An arginine on one of the target's helices is the landmark of this site, donating hydrogen bonds to the binder's backbone while nonpolar side chains lie against it. The target is a gluconate 2-dehydrogenase subunit 3 family protein from Roseobacteraceae, possibly a single domain of it, and the binder is an 80-residue miniprotein. All structures and binding effects described here are computed predictions, with no experimental measurement behind them.

Target sequence: MFQPDRISRRAAILNTLAAFFAAVSGLPGHAQQVSATIDADTLAAFVDILLPADDLSPAASALGVPAELEEFGRDEPQFGRLLAVGTSWLNQTGSGPFHALTPGDQALVVDWMSRSDFNQIPRRFFHLVRLVSIELYYARPEAIAGFPVAVAPQPDGYPPPWS

Starting binder sequence: MDEYEEEIFKELLELADELLKEDDPEKREKIKEKIIYIIEYYISKHNPYSLFQFLVDKGDYNDPRFHLLIRILFKYFFSD

Structure prediction before any mutation:
């Protein structure tokens, strides 16, 4: 029978984008088709702060999340504009482009974004890119194959006690 | 967020913390079953996408308990 508790990844992402842009003011409209480009290297570095590699899974960029974000930006132009404006903003926070900052400096910038005013572009970029990135990332088998643990103990050789 | 959802979130975070600290495979499975039961209860009243949005809104991006809960949610309740 049908699995009523499961939702298609692509449909969920598109619903998130549509609901978000219906609820909030958009980016500057007069330049949407002109001048704004997405810095792919900065986008990859940003999502890798949100979803870094660990013992169990690769970083978001290794699973193709930045390219999929740009694909959804083509399907939802306001999201694409947010990616362009957000990566441009990230490139102006330090002594060079965001992807060239140290990991510590990258983390400080992202930390600030996560607490910034929701009426500001940095916070909107952080929130929406995080939502979509998590959906894209955790839809991958590589991201959900295991759980972080220190060390798995040996199985108990005795039967469980009955209580 | 109402008091019901706050209690669900607090309980899920406590169970996630227990799971991260537990090394015994049988105990880990029992904790995971409790997490799944709570998620099933929430979904029976709402839907999986609503829980996903709630967890992302409340959970810190660098909190391993958040990532553990999201992995469970996507592994057992989402497809693709």
């Amino acid at each position: 029978m049908f699995q009523p508790d499961r939702i298609s990844r692509r449909a969920a992402i598109l619903n998130t984008l549509a609901a978000f842009f219906a609820a909030v003011s958009g980016l500057p409209g007069h330049a949407q088709q002109v001048s704004a480009t997405i810095d792919a290297d900065t986008l990859a570095a940003f999502v890798d702060i949100l979803l870094p590699a660990d013992d169990l899974s690769p970083a978001a960029s290794a699973l193709g999340v930045p390219a999929e974000l740009e694909e959804f930006g083509r399907d939802e132009p306001q999201f694409g504009r947010l990616l362009a404006v957000g990566t441009s903003w990230l490139n102006q926070t330090g002594s060079g482009p965001f992807h060239a900052l140290t990991p510590g400096d990258q983390a400080l910038v992202v930390d600030w974004m996560s607490r910034s005013d929701f009426n500001q572009i940095p916070r909107r970029f952080f929130h929406l890119v995080r939502l979509v990135s998590i959906e894209l990332y955790y839809a991958r088998p590589e991201a959900i194959a295991g759980f972080p643990v220190a060390v798995a103990p040996q199985p108990d050789g005795y039967p469980p006690p009955w209580s | 967020m109402d008091e019901y959802e706050e209690e669900i979130f607090k309980e899920l975070l406590e169970l996630a913390d227990e799971l991260l600290k537990e090394d015994d495979p049988e105990k880990r499975e029992k904790i995971k079953e409790k997490i799944i039961y709570i998620i099933e209860y929430y979904i029976s009243k709402h839907n999986p996408y609503s829980l996903f949005q709630f967890l992302v809104d409340k959970g810190d991006y660098n909190d391993p308990r958040f990532h553990l809960l999201i992995r469970i949610l996507f592994k057992y309740f989402f497809s693709d």

The arginine is target R130, which adjoins a helical surface formed by L131, I134, E135 and Y138. Binder helices 3 and 4 cover this surface, and binder Y61, in the loop between them, reaches target L50, V110, S114 and F126. Binder helices 2 and 4 also meet the target loop around F147. Each design carries one substitution in the binder and is compared with the parent sequence, meaning the best sequence up to that point.

The predicted effect of F to Y at position 77 is to strengthen binding. In helix 4, F77 only grazes target R6, and Y77 has no persistent target contact, although the binder shifts on the target. The contacts do not explain the gain. Y77 is carried forward in the parent sequence.

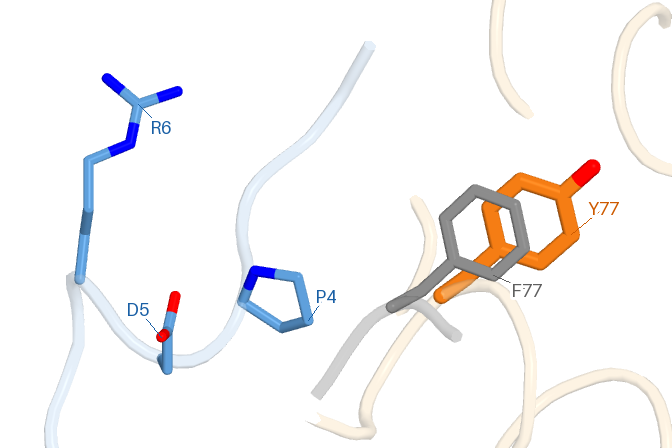
F to Y at position 77 near target P4, D5 and R6, with the old side chain in gray, the new one in orange and target residues in blue. Each close-up shows one of several predicted models, with close polar atoms joined by dashes; the text goes by what most predictions agree on, which may be fewer bonds.

For F to W at position 66, the prediction is greatly reduced binding. Both rings rest against target R130 and I134 from helix 4. Since the partners are unchanged, the larger indole may simply fit this space less well. F66 is retained.

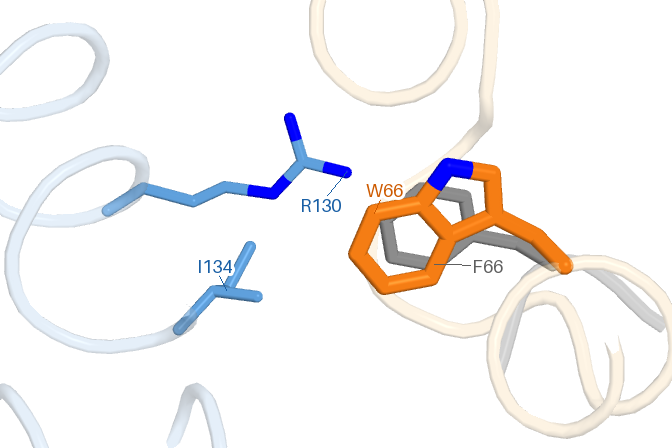
F to W at position 66, with target R130 and I134.

Relative to the parent sequence, K to M at position 32 gives a binder of about equal predicted strength. K32, in helix 2, has no lasting target contact in the parent model, whereas M32 lies against target V149. Binder Y49 also gains a hydrogen bond to target T16. These additions bring no evident benefit, and K32 stays.

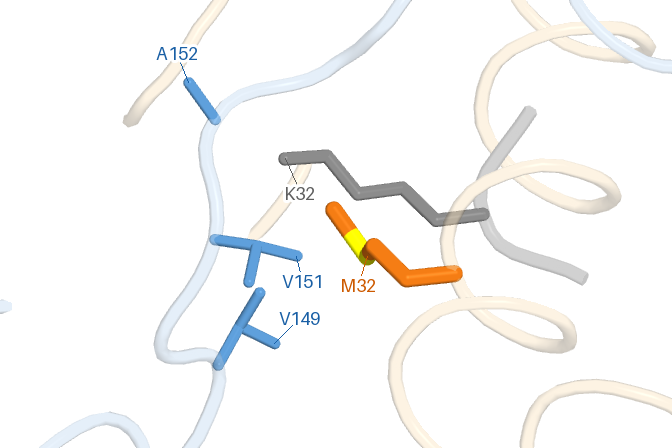
K to M at position 32, with target V149, V151 and A152.

The design with R to W at position 71 is computed to be roughly equivalent to its parent. From helix 4, R71 forms a salt bridge with target D54, hydrogen-bonds to S57 and packs against Y138 and F147. W71 keeps only F147 and adds a hydrogen bond to the I144 backbone. As the binder repositions, its F74 gains target I134, its H67 loses a hydrogen bond to Y138, and its I72 leaves F147. Gains and losses may offset each other, and R71 is kept.

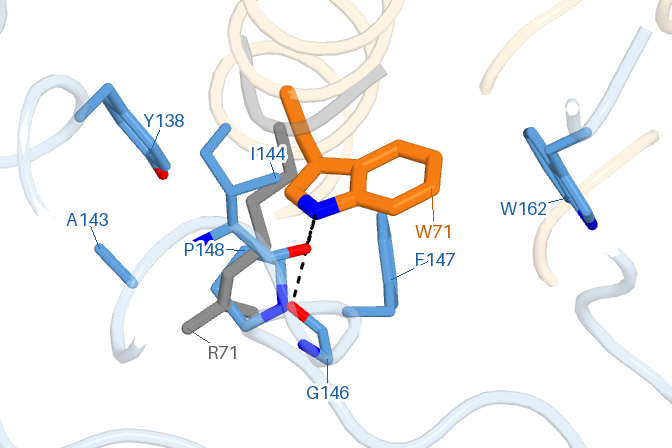
R to W at position 71, with target residues including Y138, I144 and F147.

If V to E at position 56 is introduced, much looser binding is expected. V56, in helix 3, packs against target R130 and L131 and accepts a backbone hydrogen bond from R130. E56 preserves these contacts and adds a salt bridge to R130 and a hydrogen bond to the L131 backbone. The binder moves, its Y49 trading target A12 for a hydrogen bond to T16 and its F74 reaching R9. Stripping water from a carboxylate beside a leucine may cost more than the new bonds return. V56 remains.

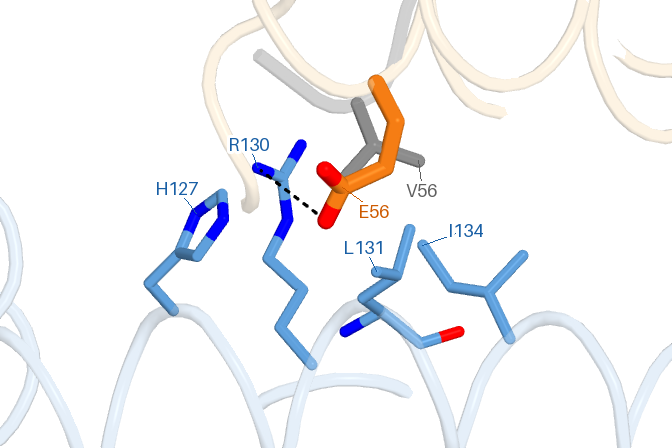
V to E at position 56, with target H127, R130, L131 and I134.

What E to R at position 29 does to predicted binding is leave it essentially as it is. This helix 2 residue brushes target A150 and V151 as glutamate, and only V151 as arginine. Such a peripheral position plausibly tolerates charge reversal, and the substitution is not adopted.

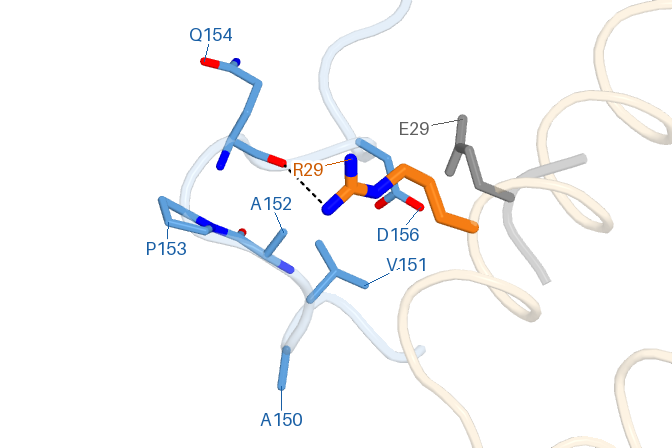
E to R at position 29, with target residues including A150, V151 and D156.

The prediction for P to replace Q, that is, Q to P at position 53, is a large reduction in binding. Q53 lies against target L131, whereas P53 makes only glancing contact with L131 and T16, although binder V56 gains target I134. Proline lacks an amide hydrogen and may distort helix 3 where it meets the target. The parent keeps Q53.

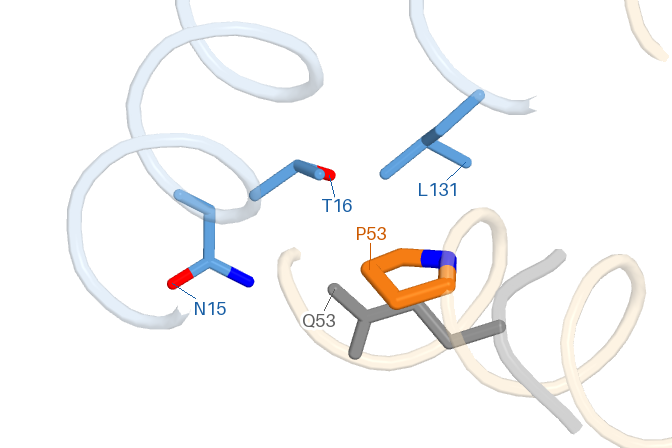
Q to P at position 53, with target N15, T16 and L131.

Compared with the parent sequence, V to D at position 56 makes a far poorer binder in the model. D56 keeps the backbone hydrogen bond and the L131 contact, but exchanges packing on target R130 for a salt bridge. The binder shifts, bringing its Y4 to target W162 and its Y37 to P159. Both acids thus pair with R130 and both fare badly, suggesting that this spot suits a nonpolar side chain. V56 is again retained.

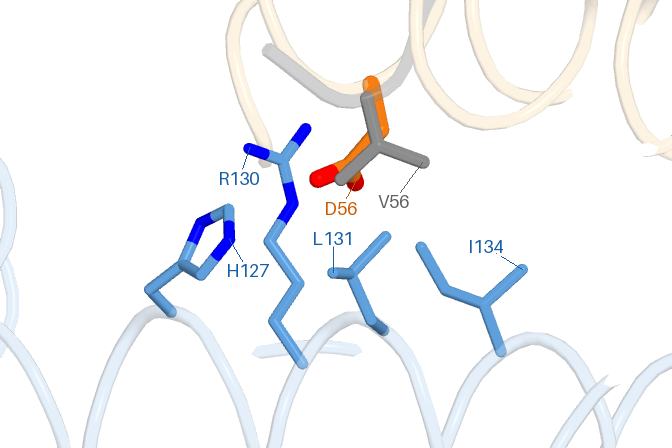
V to D at position 56, with target H127, R130, L131 and I134.

The design with F to N at position 66 is computed to be much worse than its parent. The small, polar asparagine gives up target I134 and scarcely reaches R130. In the altered arrangement, binder I70 picks up I134 and binder H67 loses its hydrogen bond to target Y138. Together with the tryptophan result, this suggests a space matched to a phenyl ring, and F66 stays.

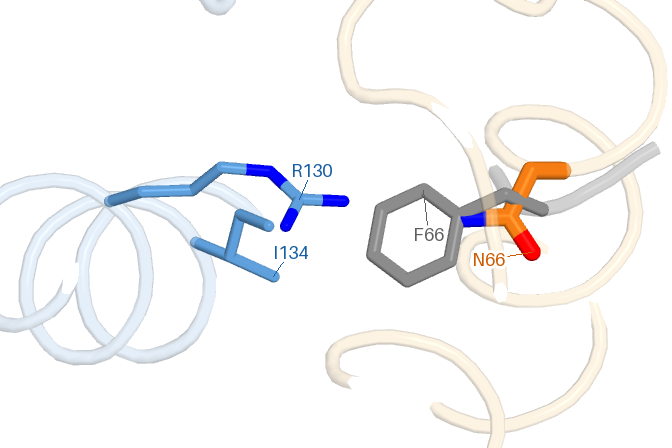
F to N at position 66, with target R130 and I134.

Introducing I to L at position 70 is expected to loosen binding sharply. I70, in helix 4, rests on target Y138, while L70 touches both Y138 and I134 and the binder settles differently. The two residues are isomers, so branching shape probably matters more here than an additional contact. I70 is kept.

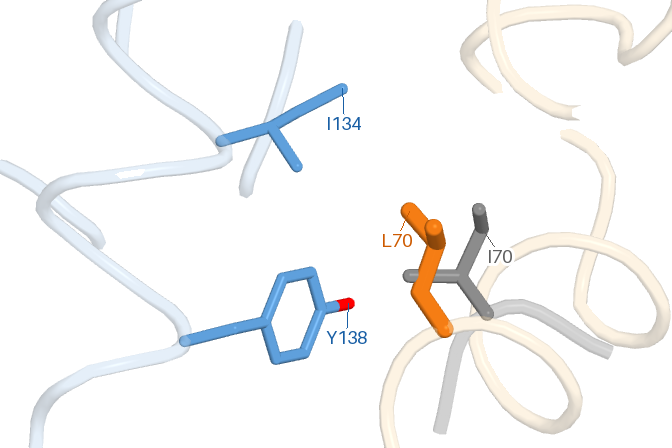
I to L at position 70, with target I134 and Y138.

The modelled effect of K to I at position 32 on binding is negligible. Where the lysine has no stable partner, isoleucine packs against target F147. As with methionine, a nonpolar contact from this position to the target loop appears to add little, and the parent is unchanged.

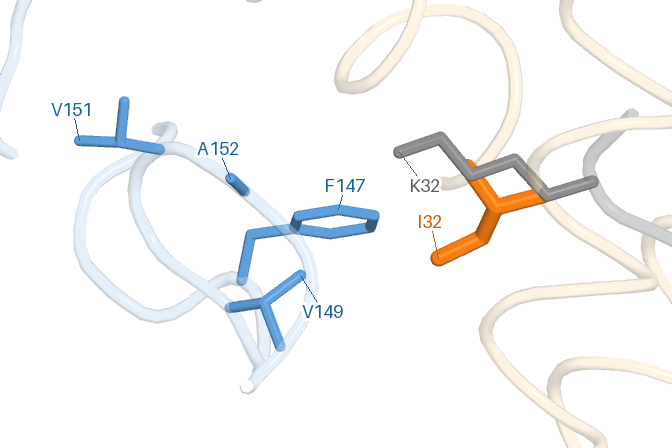
K to I at position 32, with target F147, V149, V151 and A152.

For I to L at position 72, the prediction is little change in binding. Both side chains lie against target F147 from helix 4, although the binder's placement shifts. This loop contact seems less sensitive to branching than the helical contact at position 70. I72 remains.

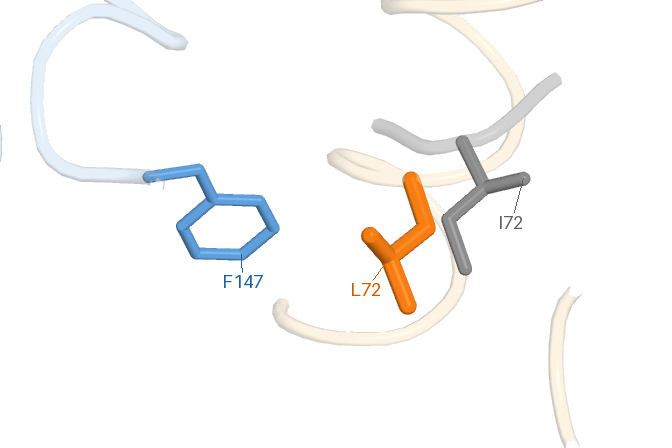
I to L at position 72, with target F147.

Relative to the parent sequence, F to Y at position 52 yields a poorer predicted binder. Either ring packs from helix 3 against target L131, I134 and E135. Tyrosine adds hydrogen bonds to the backbone of L131 and E135, and the binder moves. Accommodating a hydroxyl against a helix whose backbone is already hydrogen-bonded may cost more than it provides. F52 is retained.

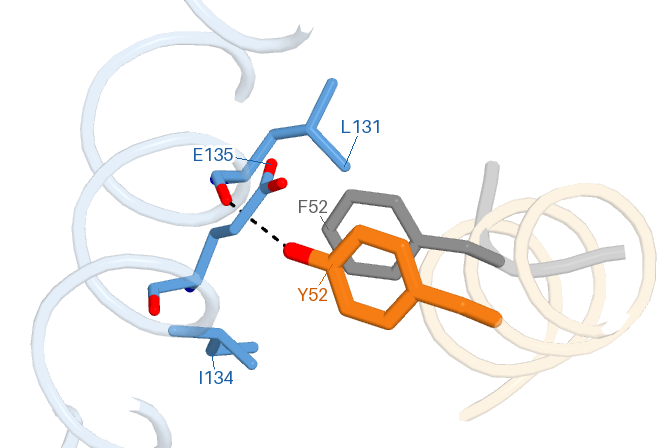
F to Y at position 52, with target L131, I134 and E135.

The design with Y to K at position 76 is computed to bind better than its parent. Y76, in helix 4, only skims target V151, and K76 has no consistent target contact. The binder again shifts, but no direct interaction accounts for the improvement. K76 joins Y77 in the parent sequence.

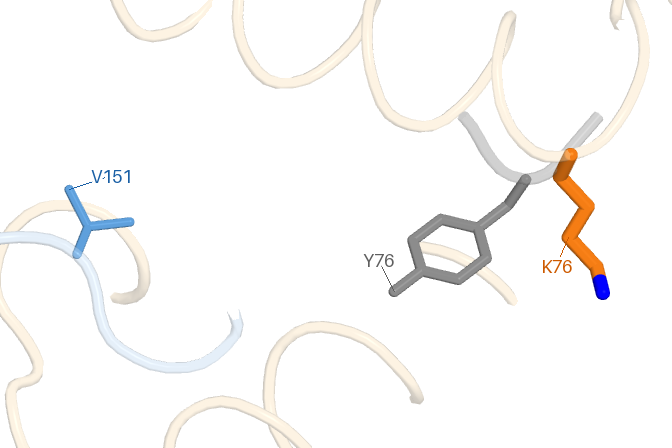
Y to K at position 76, with target V151.

If I to A at position 43 is introduced, binding is expected to hold steady. Neither side chain at this helix 2 position maintains contact with the target, which is consistent with the neutral result. I43 stays.

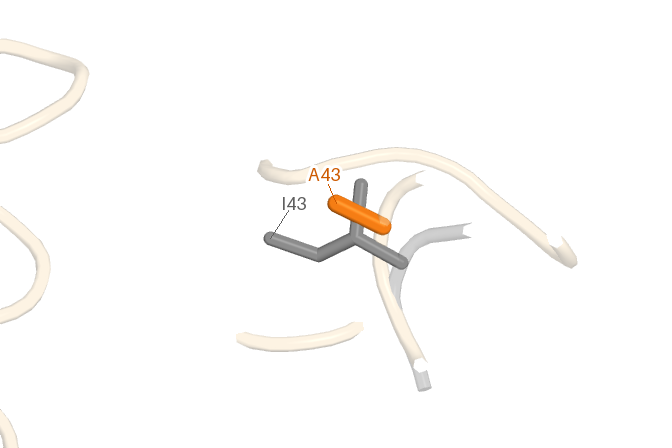
I to A at position 43, with no target residue close enough to be drawn.

The best design combines Y to K at position 76 with F to Y at position 77. It is predicted to bind far better than the starting binder, and its interface is modelled with confidence.

Final binder sequence: MDEYEEEIFKELLELADELLKEDDPEKREKIKEKIIYIIEYYISKHNPYSLFQFLVDKGDYNDPRFHLLIRILFKKYFSD

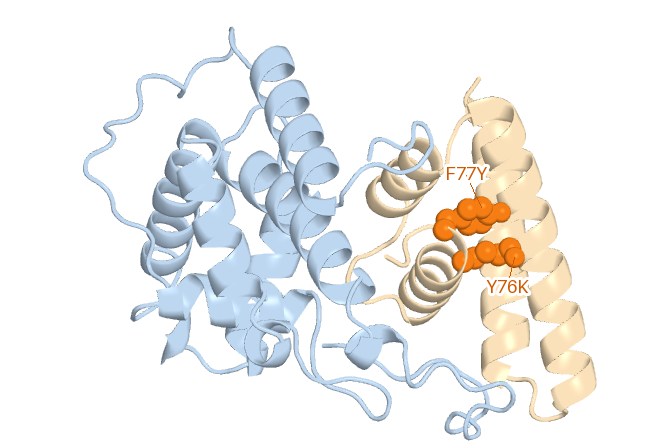
The final complex, with the target in pale blue, the binder in pale orange and side chains that differ from the start as orange spheres.

The predictions favor a closely fitted, nonpolar surface over target R130, L131, I134 and Y138. On the binder, this means phenylalanine at 52 and 66, valine at 56, isoleucine at 70 and glutamine rather than proline at 53. Binder Y61, H67 and F74 and the backbone hydrogen bond from G59 to target R130 also contribute contacts in the final model, though these positions are not varied. Binder positions 29, 32, 71 and 72, facing the target loop around F147, tolerate the alternatives tried. Lysine at 76 and tyrosine at 77 are favored, apparently through indirect effects. The predictions argue against acids at 56, a hydroxyl on the ring at 52, a larger or a small polar residue at 66 and leucine at 70, even where these add a salt bridge, hydrogen bond or packing contact.